# A nanobody against ribosome-binding factor A

The target is ribosome-binding factor A from Helicobacter pylori, a protein that helps the small ribosomal subunit mature. The site comprises two helical stretches and a loop.

Target sequence: MNAHKERLESNLLELLQEALASLNDGELNSLSVTKVECSKGKHHAYVFVLSSDHKILSKLKKAEGLIRQFVLQASGWFKCPKLSFVLDNSLEKQLRLDAIFNEIAKGKGND

Starting nanobody (VHH): EVQLVESGGGVVQPGGSLRLSCVASRIDVEDKSMAWYRQTPGNQRDWLATILKNGVILYADSVKGRFTVSRDNAKNTVYLQMNSLRPEDTALYYCRDPRHNYWGQGTLVTVSS

Backbone model:
Amino acid sequence: MNAHKERLESNLLELLQEALASLNDGELNSLSVTKVECSKGKHHAYVFVLSSDHKILSKLKKAEGLIRQFVLQASGWFKCPKLSFVLDNSLEKQLRLDAIFNEIAKGKGND
Amino acid sequence: EVQLVESGGGVVQPGGSLRLSCVASRIDVEDKSMAWYRQTPGNQRDWLATILKNGVILYADSVKGRFTVSRDNAKNTVYLQMNSLRPEDTALYYCRDPRHNYWGQGTLVTVSS
């Protein structure tokens, strides 16, 4: 069961990366898909994109129909999951943690 | 180092044809999806077509029926055949592996009388 889910997620990630590249929008066609998490039964997928710009989400939502159409045409699948786009902000979180630790170290030395 | 080199651009009259080539090094085009784009001054790059690794070809509506993509694995080359060219097809044309953000310098197509 996990192997089938992982293959689906990997295949969908590849197709989504190609679908984004087919968009005319320069911000969207340069996005990296970092992760895909499918729900049971292939009904829903969370699509993680590397960005810190929340405006990207509204643009992706407007383009969802084109993205799903590309996936169906490219794969030959009868059905494409509903897509929920999520920002991958792991880099931003790590930078924030580093700043907090630096502040703690400075406070120990001077504050 | 992956390199993609576009060529075959030139000046052509409206209604004419050109065949663009994209020669790859350090990757095999047989195992990859490859895509064509074009860009006019002051605008973002527009996607034109993708040939998937499984051989399925998808076209943008603006070029469907006029442009054809093909692949020659022996020459490690992807082609864009452009027919019935119009002045609005004037642009710098690029090929790309859609999974990577590698862009070459492109090849210029000018459609004018």

On the target, one helical stretch presents Glu14, Gln17, Glu18, Ala21 and Ser22, the other presents Phe70, Gln73 and Ala74, and the loop spans Leu23 to Ser32. Numbering is sequential along each chain, rather than following an antibody scheme.

Every structure and binding effect here is a computer prediction, not a measurement. Each variant is built from, and compared with, the best design so far, called the reference. All substitutions are in the binder.

## The CDRs facing the helices and loop

What consequence does proline 98 to tyrosine have for binding? Binding is predicted to become much weaker. The binder's Pro98, in CDR3, only grazes target Glu18 and Ala21, and with tyrosine no reliable complex emerges. A large aromatic ring may not fit against this helix.

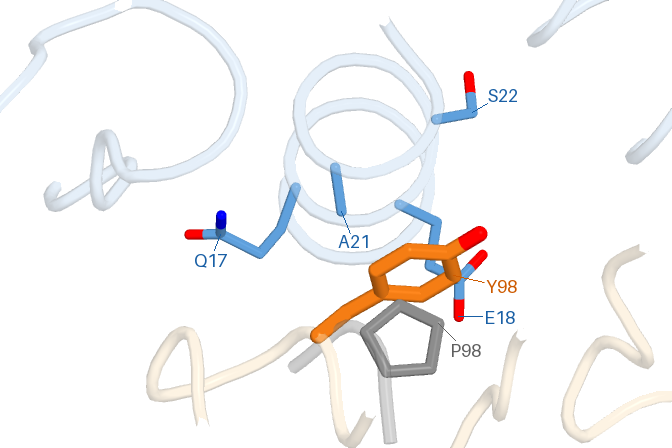
Proline 98 to tyrosine near target Gln17, Glu18, Ala21 and Ser22, with the old side chain gray, the new one orange and target residues blue. Each close-up shows one of several predicted models, with close polar atoms joined by dashes; a bond that most other predictions lack is treated as absent in the text.

After leucine 52 to arginine, leucine 58 to lysine, arginine 96 to glutamine and proline 98 to valine, how well does the nanobody bind? Probably far less well, as the model cannot place it with confidence. In the reference, CDR2's Leu52 rests on target Glu18 and Ala74, and its Leu58 on target Phe70, Gln73 and Ala74. CDR3's Arg96 hydrogen-bonds to the backbone of target Asn29. Putting charges on a largely nonpolar patch could be costly, but no single substitution can be blamed.

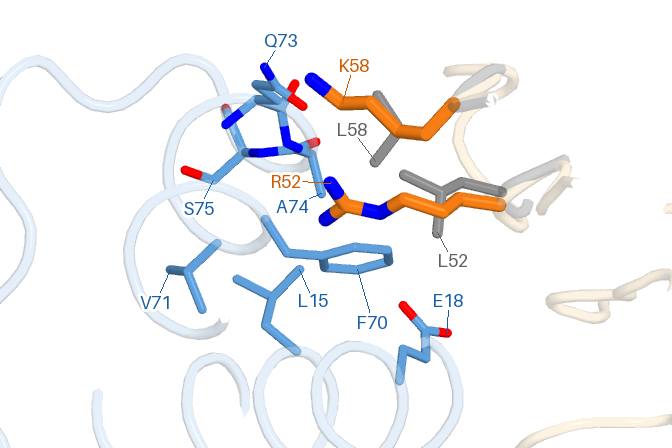
Leucine 52 to arginine and leucine 58 to lysine, overlaid on the reference pose near target Glu18, Phe70, Gln73 and Ala74.

Is the serine 33 to valine variant worse at binding than the reference? No, it is predicted to be about equivalent, so the serine stays. This CDR1 position trades a hydrogen bond to target Glu18 for packing against the same residue. Elsewhere, the binder's Arg45, Thr50 and Pro98 gain contacts while Asp46, Trp47 and Leu58 lose some. The serine's hydrogen bond seems dispensable.

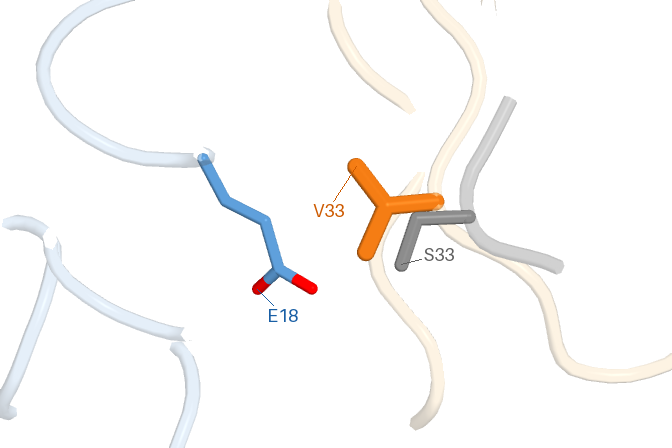
Serine 33 to valine beside target Glu18.

What does arginine 96 to tyrosine do to affinity? It lowers predicted affinity sharply, leaving no dependable binding arrangement. Arginine's long, flexible side chain offers several hydrogen-bond donors to the backbone of target Asn29, a reach and geometry that a rigid ring probably cannot copy.

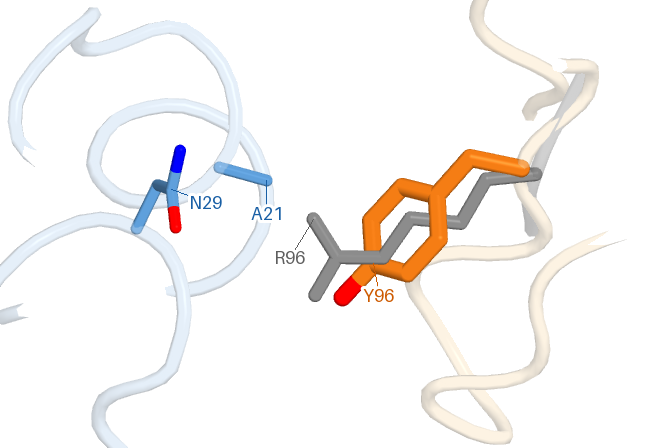
Arginine 96 to tyrosine, overlaid on the reference pose near target Ala21 and Asn29.

Does the version with leucine 52 to alanine, arginine 99 to glycine and asparagine 101 to lysine improve on the reference? No, predicted binding declines steeply, and the binder's placement becomes uncertain. In CDR3, Arg99 only brushes target Gln17 and Glu18, and Asn101 only brushes target Asn29 and Ser30. Shortening the binder's Leu52 may leave a gap over target Glu18 and Ala74, although the glycine could also loosen CDR3.

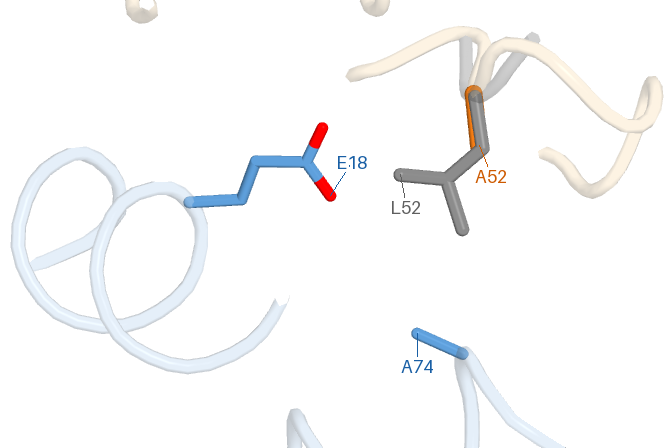
Leucine 52 to alanine, overlaid on the reference pose near target Glu18 and Ala74.

Would leucine 52, lysine 53 and proline 98 all to asparagine, plus leucine 58 to glutamine, help or hurt the interaction? They are predicted to hurt badly, and no convincing complex forms. Both packing leucines become polar, and the binder's Lys53 gives up the charge behind its salt bridge to target Glu14. Either change could contribute.

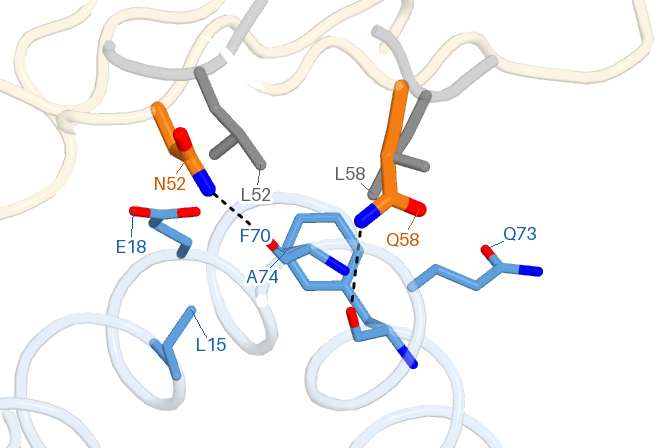
Leucine 58 to glutamine and leucine 52 to asparagine near target Glu18, Phe70, Gln73 and Ala74.

What follows for binding from aspartate 28 to threonine, lysine 53 to arginine, valine 56 to asparagine and asparagine 101 to glutamine? Predicted binding hardly changes, and the reference stands. The binder's Arg53 still makes a salt bridge, now to target Glu18 instead of Glu14, suggesting that either acid can serve. Its position 28 has no steady contact, and positions 56 and 101 remain marginal. Gains at binder Tyr37, Arg45 and Thr50 come with lost packing at Asp46 and Leu58.

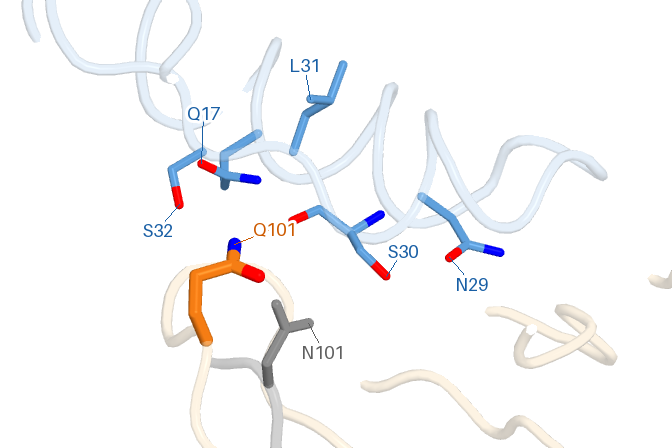
Asparagine 101 to glutamine near target Gln17, Asn29, Ser30, Leu31 and Ser32.

After serine 33 to lysine, leucine 58 to glutamine and arginine 99 to asparagine, how well does the nanobody bind? Probably much less well, with no trustworthy placement on the target. Lysine might seem a natural partner for target Glu18, but it may be too long for the serine's space. Glutamine also replaces a hydrophobic contact with target Phe70, so the cause remains open.

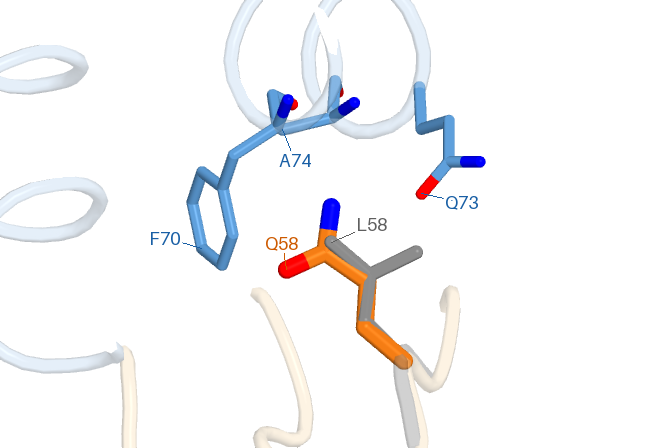
Leucine 58 to glutamine, overlaid on the reference pose near target Phe70, Gln73 and Ala74.

Is the arginine 96 to histidine variant worse than the reference? Yes, it is predicted to be far worse, and its position on the target is unresolved. Histidine can donate a hydrogen bond, but it is shorter and mostly uncharged. Like tyrosine, it seems unable to replace arginine at the backbone of target Asn29.

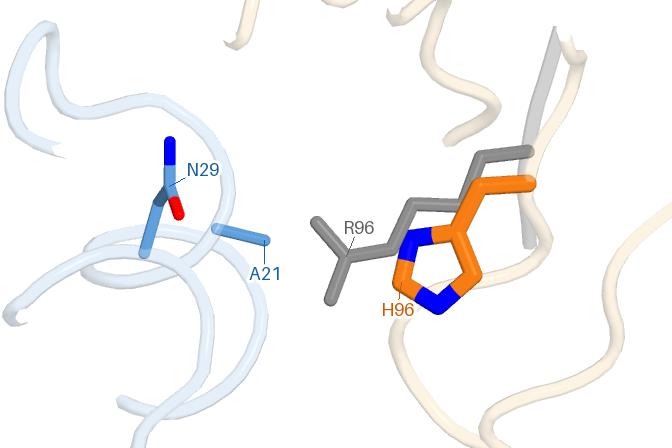
Arginine 96 to histidine near target Ala21 and Asn29.

## CDR2 and the helix bearing target Phe70

What does valine 56 to lysine do to affinity? It raises predicted affinity greatly, and this variant becomes the reference. The binder's Val56 scarcely reaches target Gln73, whereas lysine hydrogen-bonds to that residue's backbone. A long side chain with a charged tip plausibly finds a carbonyl that neither valine nor the earlier asparagine engages.

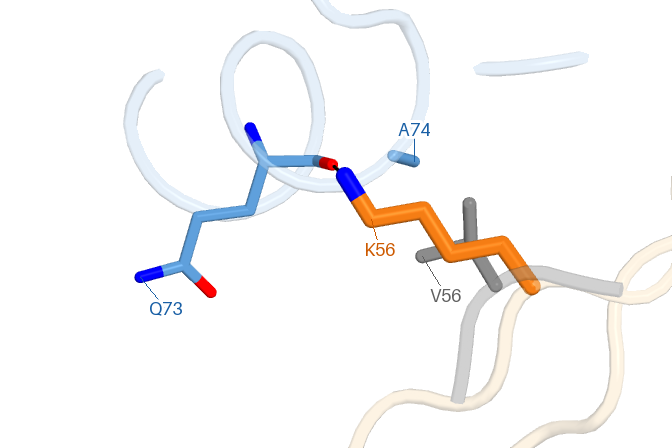
Valine 56 to lysine beside target Gln73 and Ala74.

Does the version with aspartate 28 to serine, leucine 58 to phenylalanine and histidine 100 to tyrosine bind better than the reference? Yes, predicted binding improves, and all three are carried forward. The binder's Phe58 covers target Phe70, Gln73 and Ala74, as leucine did, perhaps more snugly with its broad ring. Positions 28 and 100 make no lasting contact before or after. In the framework, Tyr37, Gln44 and Arg45 gain contacts with the target loop, while Asp46 and Trp47 each lose one. The credit belongs to the combination.

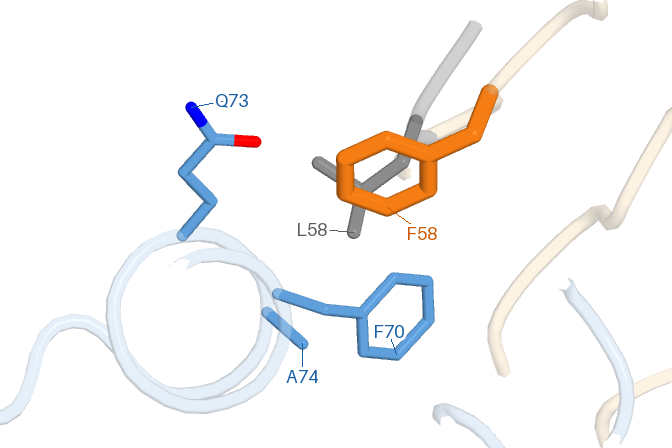
Leucine 58 to phenylalanine against target Phe70, Gln73 and Ala74.

Would serine 33 to threonine, lysine 53 and phenylalanine 58 both to tryptophan, and arginine 99 to asparagine help or hurt? They are expected to hurt severely, and the model settles on no clear complex. The salt bridge to target Glu14 is no longer possible, and the binder's Arg99, which in this reference packs against target Glu14 and Gln17, is removed. Tryptophan might also crowd target Phe70, but these effects cannot be separated.

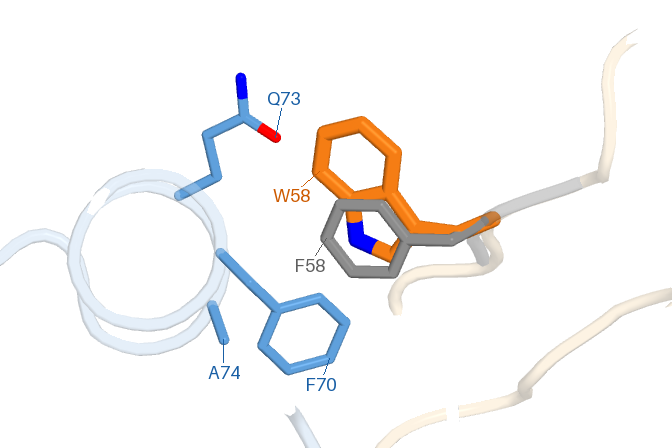
Phenylalanine 58 to tryptophan, overlaid on the reference pose near target Phe70, Gln73 and Ala74.

## Around target Glu18 and across the site

What consequence do glutamate 30 to alanine, lysine 32 to threonine, asparagine 54 to serine and proline 98 to leucine have? Binding is predicted to become stronger, making this the new reference. The binder's Leu98 packs against target Glu18 and Ala21, where this reference's proline packs against Glu18 and makes a backbone hydrogen bond to target Gln17. Leucine may fill a space that tyrosine overfills, though it is not tested alone.

Binder positions 30 and 32 have no steady contact either way. Position 54 loses a hydrogen bond to the backbone of target Ala74, and Arg99 stops packing on target Gln17. Meanwhile, framework Arg45 gains hydrogen bonds to target Asn29, Ser30 and the Gly26 backbone.

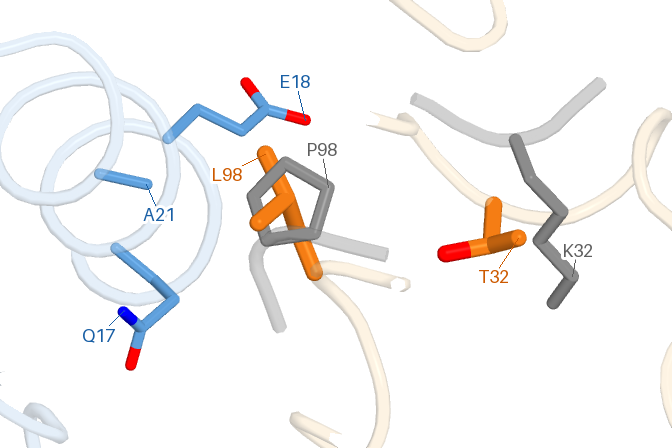
Proline 98 to leucine and lysine 32 to threonine, with target Gln17, Glu18 and Ala21.

After serine 33 to histidine, how well does the nanobody bind? Probably far less well, as no credible complex is found. The binder's Ser33 both hydrogen-bonds to and packs against target Glu18. Since valine was tolerated earlier, the ring's bulk is a likelier problem than the loss of the hydroxyl.

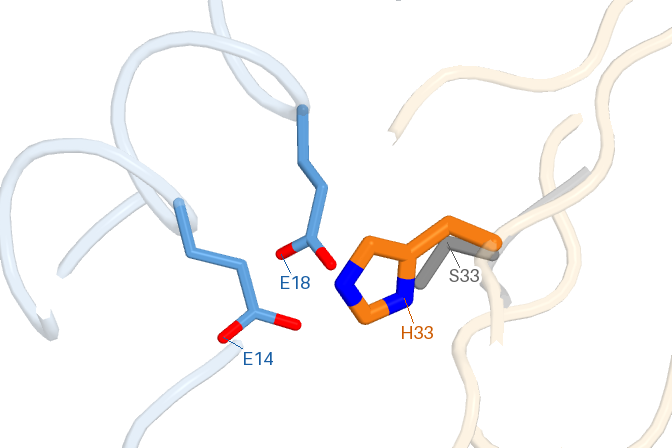
Serine 33 to histidine, overlaid on the reference pose near target Glu14 and Glu18.

Is the arginine 96 to tyrosine variant worse than the present reference? Yes, it is predicted to be much worse. The binder adopts a different pose, with Tyr96 just skimming target Gln73 and the bond to the backbone of target Asn29 gone. This suggests that arginine helps fix the binder's orientation.

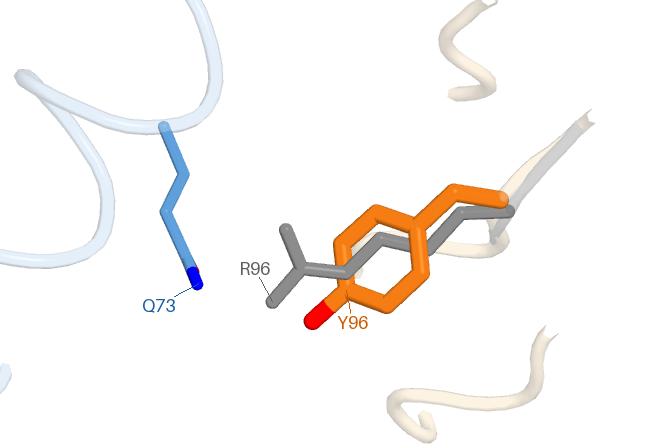
Arginine 96 to tyrosine near target Gln73, with the old binder overlaid on the variant's pose.

What does phenylalanine 58 to isoleucine do to affinity? It lowers predicted affinity substantially. Isoleucine keeps contact with target Phe70 but loses Gln73 and Ala74, and the binder's Arg45 loses its hydrogen bonds to the target loop. Leucine covered all three residues, so shape probably matters as well as hydrophobicity: isoleucine branches closer to the backbone.

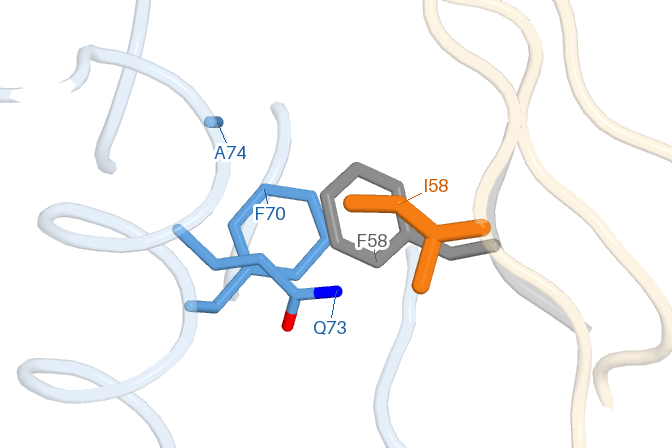
Phenylalanine 58 to isoleucine near target Phe70, Gln73 and Ala74.

## The whole interface

The best design carries Ser28, Ala30, Thr32, Ser54, Lys56, Phe58, Leu98 and Tyr100. Its interface is modelled with confidence, and it is predicted to bind far better than the starting nanobody.

Final sequence: EVQLVESGGGVVQPGGSLRLSCVASRISVADTSMAWYRQTPGNQRDWLATILKSGKIFYADSVKGRFTVSRDNAKNTVYLQMNSLRPEDTALYYCRDLRYNYWGQGTLVTVSS

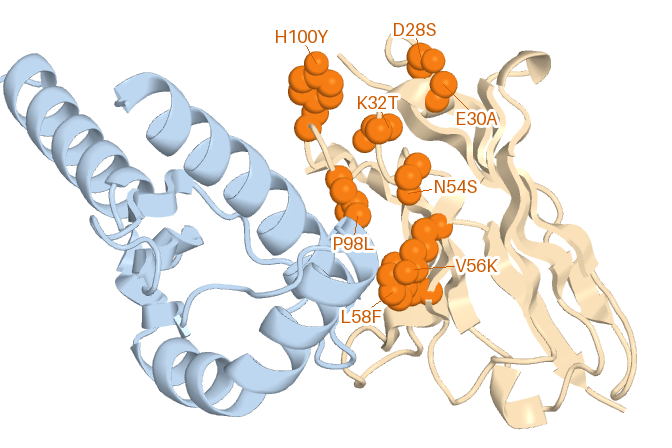
The final complex, with the target pale blue, the binder pale orange and side chains that differ from the start as orange spheres.

The predictions favor a binder with Lys56 reaching the backbone of target Gln73 and Arg96 holding that of target Asn29. Position 58 should cover target Phe70, Gln73 and Ala74, as phenylalanine or leucine does. Around target Glu18, they favor a small side chain at 33 and, on the evidence of combined substitutions, leucines at 52 and 98 and a positive charge at 53. The framework completes the interface, with Tyr37, Gln44, Arg45 and Trp103 along the target loop, and Trp47 beside CDR2's Thr50 at target Ser22.

The predictions disfavor histidine at binder position 33, tyrosine or histidine at 96, tyrosine at 98 and isoleucine at 58. Polar or charged residues at 52 and 58 also look risky, though they appear only alongside other substitutions.